# A nanobody against a Hypericibacter histidine phosphotransferase

The target, histidine phosphotransferase from Hypericibacter: MLAQSIQSQPRASDPMTTQPVSVNEFTVADFLASRLCHDLVGPISAVANGLELLSESPQMEEEAVSLARRSAARATALVQYFRLAFGNAGNQIVRPQEAQAAAQGLFQDGRVKLDWSTTPETLALPAGAGKLLLNMILLAADALPRGGRIQAQTVGEGSAIRFSVRAIGTDAKLSDDEATALAAVTPPGDLTPRTVQAYLAGRLAVRFGANLKPQASAPGEVLFEARIAAA

The starting nanobody, numbered sequentially rather than by an antibody scheme: QVQLVESGGGLVQAGGSLRLSCVVSGSISIMLFAGWYRQAPGKQRELVAAILYDDVTLYVDSVKGRFTISKDNAKKTVYLQMNSLKPEDTADYFCNLRINSDYTESVWGQGTQVTVSS

Predicted starting complex, target first:
Amino acid sequence: MLAQSIQSQPRASDPMTTQPVSVNEFTVADFLASRLCHDLVGPISAVANGLELLSESPQMEEEAVSLARRSAARATALVQYFRLAFGNAGNQIVRPQEAQAAAQGLFQDGRVKLDWSTTPETLALPAGAGKLLLNMILLAADALPRGGRIQAQTVGEGSAIRFSVRAIGTDAKLSDDEATALAAVTPPGDLTPRTVQAYLAGRLAVRFGANLKPQASAPGEVLFEARIAAA
Amino acid sequence: QVQLVESGGGLVQAGGSLRLSCVVSGSISIMLFAGWYRQAPGKQRELVAAILYDDVTLYVDSVKGRFTISKDNAKKTVYLQMNSLKPEDTADYFCNLRINSDYTESVWGQGTQVTVSS
Repeated sequence: MLAQSIQSQPRASDPMTTQPVSVNEFTVADFLASRLCHDLVGPISAVANGLELLSESPQMEEEAVSLARRSAARATALVQYFRLAFGNAGNQIVRPQEAQAAAQGLFQDGRVKLDWSTTPETLALPAGAGKLLLNMILLAADALPRGGRIQAQTVGEGSAIRFSVRAIGTDAKLSDDEATALAAVTPPGDLTPRTVQAYLAGRLAVRFGANLKPQASAPGEVLFEARIAAA
Repeated sequence: QVQLVESGGGLVQAGGSLRLSCVVSGSISIMLFAGWYRQAPGKQRELVAAILYDDVTLYVDSVKGRFTISKDNAKKTVYLQMNSLKPEDTADYFCNLRINSDYTESVWGQGTQVTVSS
């Protein structure tokens, strides 16, 4: 039986840990913003390009509308996922099915296919656990440089919940710099926009008493697991 | 400061092939959209083919199956392979590039002439 970490259940310690926001904390926020902007610029620019094609090439109206519509849907899915994975809204996820819906939207029509195991309707997540699960899925996607498949599972085990997220594909591997960031206790000096999500995922897992690491269970597979206290 | 230089145009018999190249010079961060346009005498410039940031391609119906757009990010080059050329393909061909998220600005090349004789 595992209890939630102390930071999800604050003690009556002095909130005067008014330590100045360190340069590293500003750097983490900047890197996360850079990563989010980078992921959004493509689909947003494709919406604009679709609209320009409407005015430039009337004979391509159908293709232009299709491009704009598909690209807007992609941008919307990214924003919704990021809001849950990195923002306060993710702390309000109560059921695994809410995380599943966001992940299914993110991976629709992409190089990575998502397989989500059925979970009981009655399984409830403690505050912030859905956010952890969504971050584990991002790690798995980063481990699939040539695309592939992600298998996600949430299982109730008495007083605990187990998240299992398996990346399957050619050359499936979390890069060494991402693995280093995942294990870091404080922001490493070589943190980048590409690795910042792994660092945040590791910090979030520790709040639940979990220690995320990439497990090479077979050639072409990487497994991420977390066992946390049930709601 | 980004400049585009097209090459590979010329005179070719109907049924022949040409490969156009568009070399990007200058500092670029990301190619969001690359397109080949053409303008025949007395006609408006029209999109022929485009390749997007995620390698999705678009073609005008009149060239589908005959033309192939591609890019080489390492060489900073965009290609248009034109097969089974027809006299109707005769035009000036222009490369267009959108390299940042600035939707209001694009970079154009000077063009390369393609003439297809019957």

Every structure here, and every verdict on binding, comes from computation rather than measurement.

## The loops along the Val41 helix

We begin with Ser29Asp/Ser101Leu, in the binder's CDR1 and CDR3. Neither serine has a steady contact with the target. The pair is predicted to be neutral, so the starting design remains the incumbent, our best so far. Leu101 reaches the target's Val41 while Asp29 finds no partner. One new contact, evidently, need not improve a design.

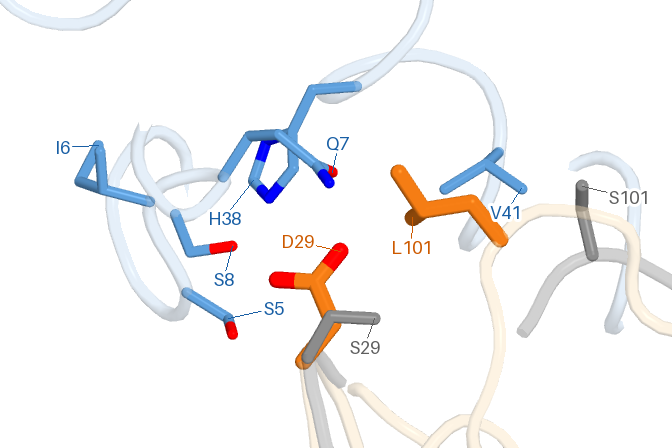
Ser101Leu and Ser29Asp near target His38 and Val41, with old side chains gray, new ones orange and target residues blue. Dashes in these pictures mark polar contacts in a single prediction; only those that persist from model to model count as bonds in the text.

Now take Leu52Ile/Tyr59Ser/Arg98Leu. In CDR2, Leu52 rests on target Leu67 and Tyr59 grazes target Met60. Arg98, in CDR3, lies against the target's Asn49, hydrogen-bonds to it and forms a salt bridge with Glu52. This mutant ranks far worse, with no reliable binding mode. Leucine can supply neither charge nor side-chain hydrogen bonds, which makes position 98 a suspect.

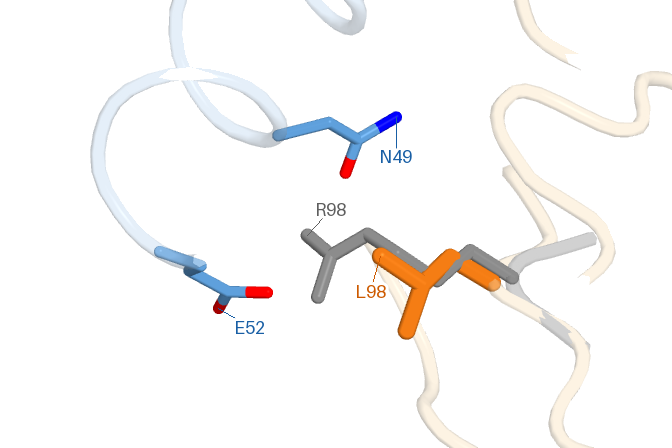
Arg98Leu with target Asn49 and Glu52.

Next comes Ile30Met/Ser101Leu/Tyr103Leu. Of the old residues, only CDR3's Tyr103 holds a steady contact, with target Ser45. The combination is predicted to be advantageous and becomes the incumbent. Met30 now meets the target's His38 and Val41, Leu101 covers Val41, Ile44 and Ser45, and Leu103 sits on Ala48. Broader nonpolar coverage of the helix probably helps, though we cannot credit any single mutation.

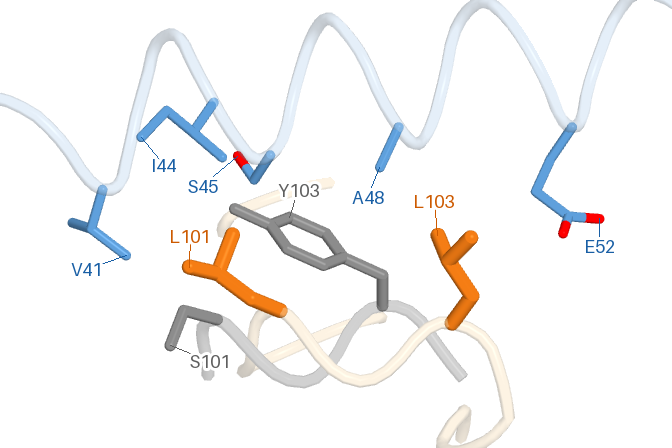
Tyr103Leu and Ser101Leu with target Val41, Ile44, Ser45 and Ala48.

## Where CDR1 and CDR2 meet the target

Consider Leu32Thr/Tyr53Phe/Leu58Ile. Leu32, in CDR1, leans on target Val41 and Ser45. In CDR2, Tyr53 covers the target's Gly42, Pro43 and Ala46, while Leu58 brushes its Leu53, Met60, Glu63 and Leu67. The prediction is severely damaging. Phe53 keeps the tyrosine's partners and Ile58 settles against Met60 and Glu63, but the shorter Thr32 retains only Ser45. Losing hydrophobic contact with Val41 may be the cost.

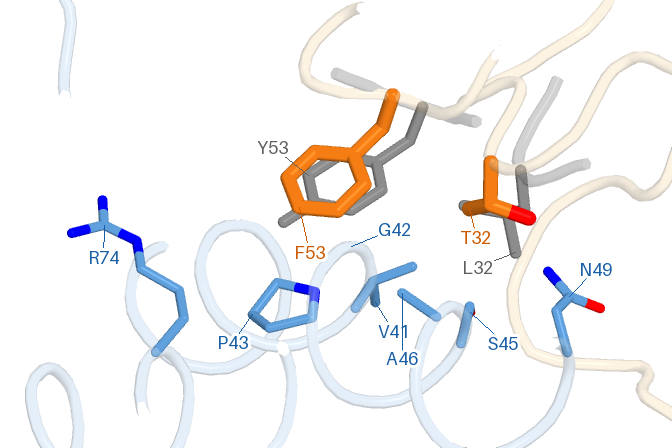
Tyr53Phe and Leu32Thr with target Val41, Gly42, Pro43, Ser45 and Ala46.

Leu32Tyr/Leu58Ser puts a large ring where the binder meets target Val41 and Ser45, and shrinks the lightly engaged Leu58. It ranks far below the incumbent, and its placement is uncertain. Tyrosine may be too bulky against the helix, or serine may leave a gap in CDR2.

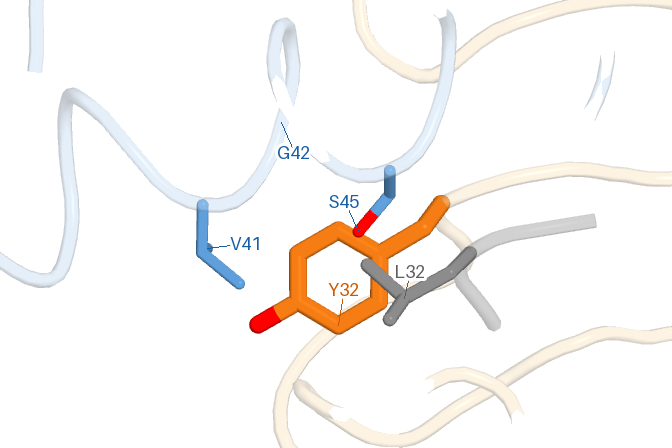
Leu32Tyr with target Val41, Gly42 and Ser45.

With Leu52Arg/Tyr59Gln/Arg98Ala, we revisit the binder's contacts with target Leu67 and Met60. In this incumbent, Arg98 still hydrogen-bonds to target Asn49, but its salt bridge goes to Glu56. The mutant ranks much worse and has no dependable docked structure. Alanine cannot make those polar links, and a charge at 52 probably suits the nonpolar Leu67 poorly.

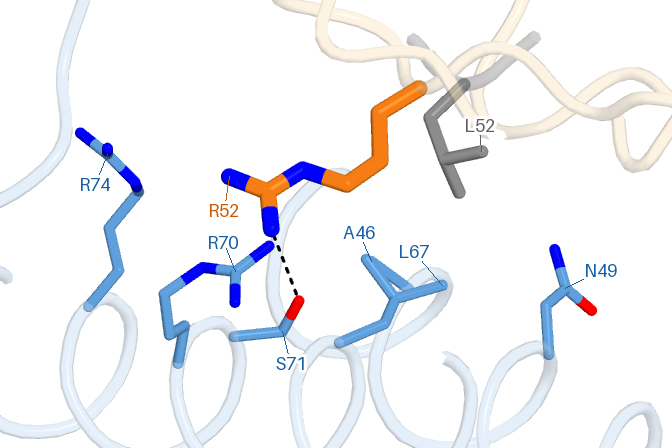
Leu52Arg with target Leu67, Arg70 and Arg74.

## CDR3 and the neighboring loops

Arg98Tyr/Leu101Val changes the binder's link to target Asn49 and Glu56, along with the leucine spanning target Val41, Ile44 and Ser45. The pair is predicted to be very damaging, leaving no convincing complex. Tyrosine has no positive charge to offer the glutamate, and valine may simply be too short to cover its patch.

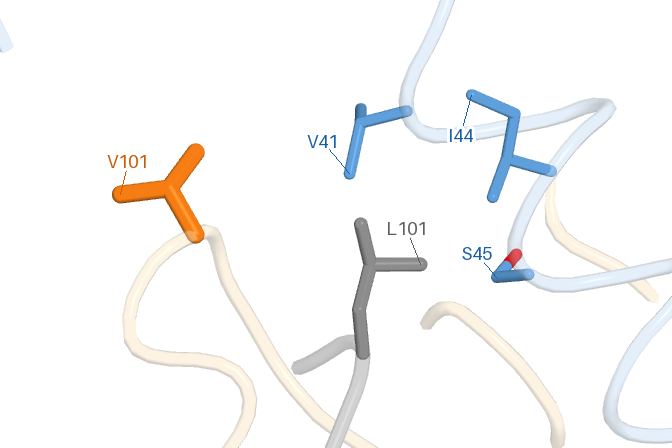
Leu101Val with target Val41, Ile44 and Ser45.

Turn to Leu32Asp/Phe33Ile/Tyr53Met/Leu101Arg. Both leucines touch the target's Val41 and Ser45, Phe33 lies on its Asn49, and Tyr53 covers its Gly42, Pro43 and Ala46. The ranking falls steeply, and the binder cannot be placed with confidence. Burying charges beside Val41 is likely costly, although removing the aromatic rings could matter too.

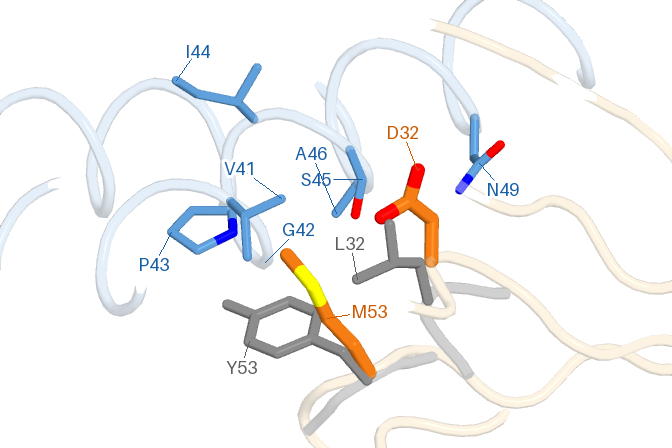
Leu32Asp and Tyr53Met with target Val41, Gly42, Pro43 and Ser45.

Then we have Val56Thr/Thr104Ser. CDR2's Val56 just reaches target Arg70, and CDR3's Thr104 has no lasting contact. This mutant ranks better and takes over as incumbent. Thr56 still only skims Arg70, and Ser104 stays unengaged, so the contacts do not explain the gain.

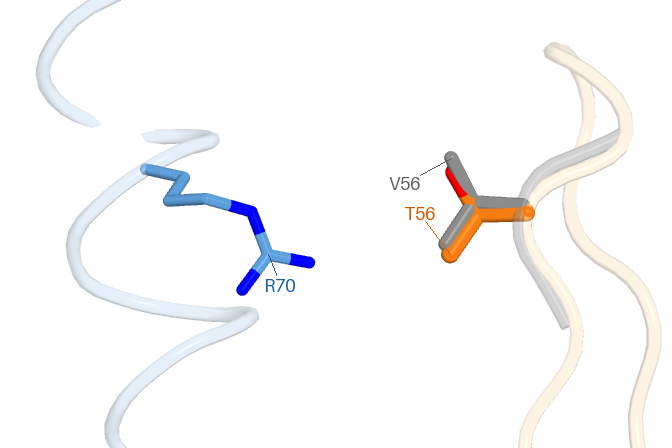
Val56Thr with target Arg70.

Arg98His/Leu101Tyr again replaces the partner of target Asn49 and Glu56 and the leucine over target Val41, Ile44 and Ser45. It is predicted to be damaging. His98 hardly reaches Asn49 and makes no salt bridge, while Tyr101 keeps Val41 but trades its other partners for His38. Elsewhere, the binder's Leu103 moves from target Ala48 to Ser45, and its framework Tyr37 stops packing against Glu56. Both rings seem to fit less well than the residues they replace.

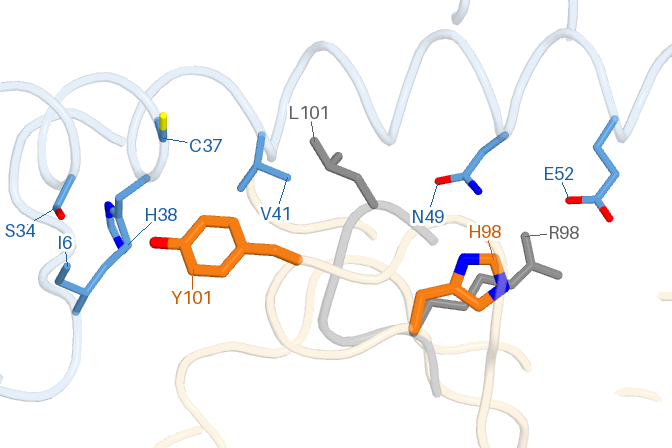
Leu101Tyr and Arg98His with target His38, Val41, Asn49 and Glu52.

## Around the target's Asn49 and Ser45

Phe33Tyr/Arg98Tyr alters two binder residues that meet target Asn49, one by packing and one by hydrogen bonding. This ranks far worse, without a trustworthy binding mode. Position 33 gains only a hydroxyl, so the arginine's missing charge is the likelier cause, though crowding by the rings is also possible.

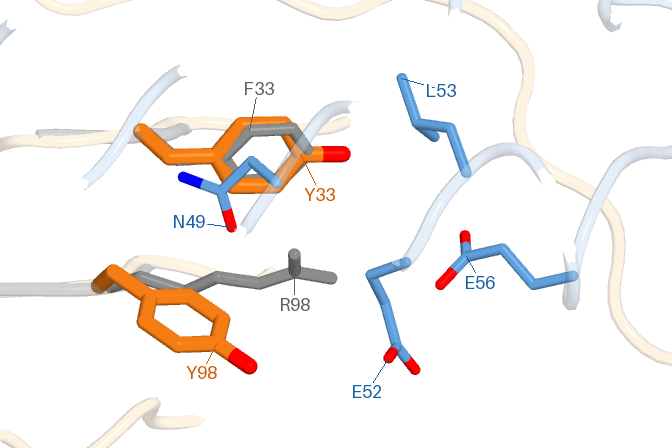
Arg98Tyr and Phe33Tyr with target Asn49, Leu53 and Glu56.

Now look at Leu32Ile/Thr56Val/Leu58Ile/Arg98Gln. Leu32 contacts target Val41 and Ser45, Thr56 and Leu58 touch only lightly, and Arg98 links target Asn49 and Glu56. The set is predicted to be highly damaging, and no credible complex emerges. Glutamine can donate hydrogen bonds but cannot form a salt bridge. Isoleucine, branching nearer the backbone, may also fit differently from leucine.

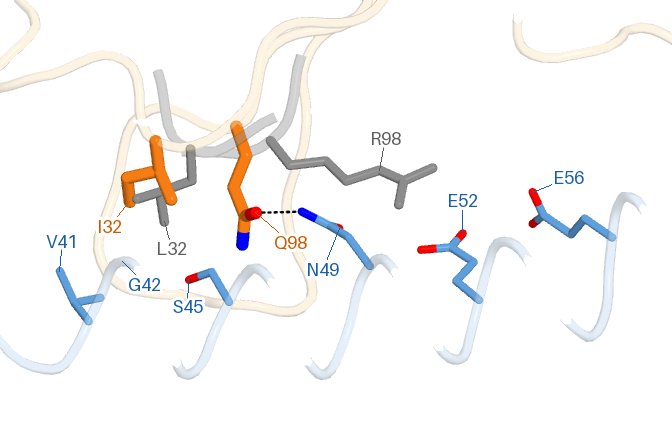
Leu32Ile and Arg98Gln with target Val41, Ser45, Asn49 and Glu56.

Leu32Ser/Leu101Phe replaces both binder leucines that share the target's Val41 and Ser45. The mutant ranks worse. Ser32 merely grazes Ser45 and Asn49, Phe101 holds Val41 alone, and binder Met30 shifts from target His38 to Gly42. A larger residue at one position apparently does not make up for a smaller one at the other.

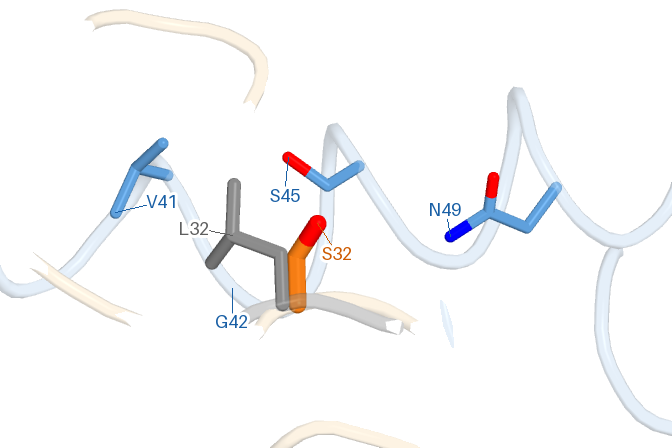
Leu32Ser with target Val41, Ser45 and Asn49.

In Met30Leu/Leu32Ser/Thr56Ile/Leu103Asn, the outgoing residues touch, respectively, target His38, Val41 and Ser45, the edge of Arg70, and Ala48 and Glu52. The ranking drops sharply. Leu30 meets Val41, Ile56 stays marginal, and both Ser32 and Asn103 hydrogen-bond to target Asn49, the serine also through a backbone bond. Why does that not help? Polar groups must give up water to form such bonds, and the return probably falls short of the lost leucine packing.

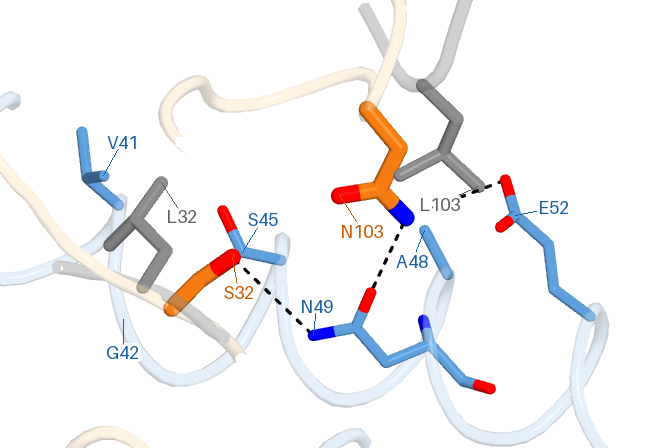
Leu103Asn and Leu32Ser with target Val41, Ser45, Ala48 and Asn49.

## CDR2 against Leu67 and Pro43

Next is Ile28Val/Leu52Ile/Ile99Tyr/Ser106Gln. Leu52 rests on target Leu67, while Ile28 in CDR1 and Ile99 and Ser106 in CDR3 have no steady partners. The prediction is advantageous, giving us a new incumbent. Ile52 keeps Leu67, and the other new residues remain unengaged. The binder's Phe33 gains target Leu53, while Met30 loses His38 and Leu103 loses Ala48. Subtle loop reshaping might be responsible, but the contacts leave this unclear. Leu52Ile also appeared alongside Tyr59Ser/Arg98Leu, so that earlier loss probably owed more to its companions.

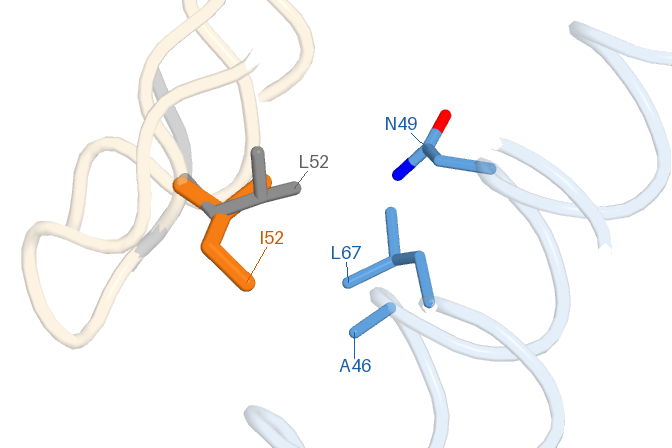
Leu52Ile with target Ala46, Asn49 and Leu67.

Consider Leu32Tyr/Tyr53Phe/Asp54Ile/Arg98Gln. Leu32 contacts the target's Val41 and Ser45, Tyr53 its Gly42 and Pro43, and Arg98 its Asn49 and Glu56; CDR2's Asp54 has no steady partner. This mutant ranks far worse, with its position on the target unresolved. Extra bulk at 32 and lost charge at 98 are again plausible causes.

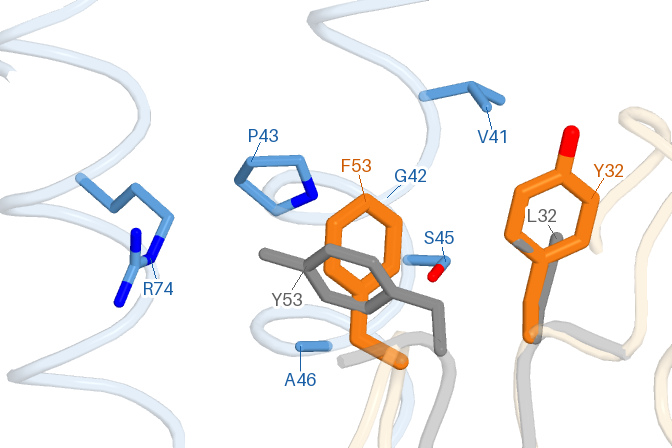
Tyr53Phe and Leu32Tyr with target Val41, Gly42, Pro43 and Ser45.

## What this target asks of a binder

The best design carries Ile28Val/Ile30Met/Leu52Ile/Val56Thr/Ile99Tyr/Ser101Leu/Tyr103Leu/Thr104Ser/Ser106Gln. It ranks far better than the start, and its interface is predicted with confidence.

Its sequence: QVQLVESGGGLVQAGGSLRLSCVVSGSVSMMLFAGWYRQAPGKQRELVAAIIYDDTTLYVDSVKGRFTISKDNAKKTVYLQMNSLKPEDTADYFCNLRYNLDLSEQVWGQGTQVTVSS

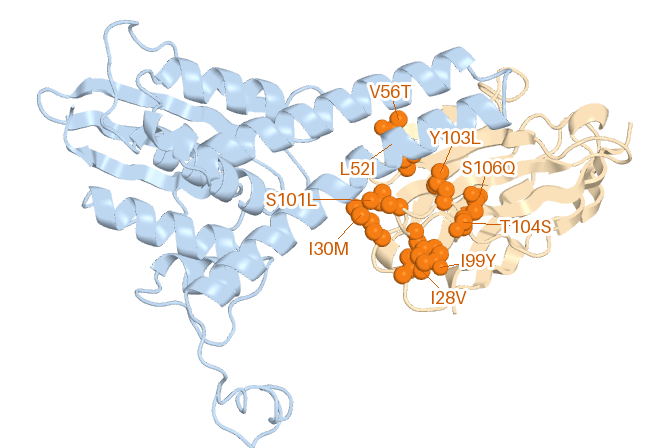
The whole final complex, with the target pale blue, the binder pale orange and the side chains changed from the start as orange spheres.

The predictions favor leucines at binder positions 32 and 101, covering the target helix around Val41 and Ser45, and arginine at 98, reaching target Asn49 and Glu56. Every mutant that replaces one of these ranks worse, although none changes it alone.

Around that core, the favored design keeps aromatic rings at 33, against target Asn49 and Leu53, and at 53, over Gly42 and Pro43. Aliphatic side chains serve at 52, on target Leu67, and at 103, beside Glu52. The framework contributes too, though it is never varied: binder Tyr37 hydrogen-bonds to target Glu56, Leu47 lies on Leu53 and Met60, and Lys64 pairs with Glu63.

The predictions argue against removing the charge at 98, against putting charged, smaller or aromatic residues at 32 and 101, and against trading nonpolar packing for extra hydrogen bonds to Asn49. With the core intact, they leave room for gains from modest changes at the interface's edges.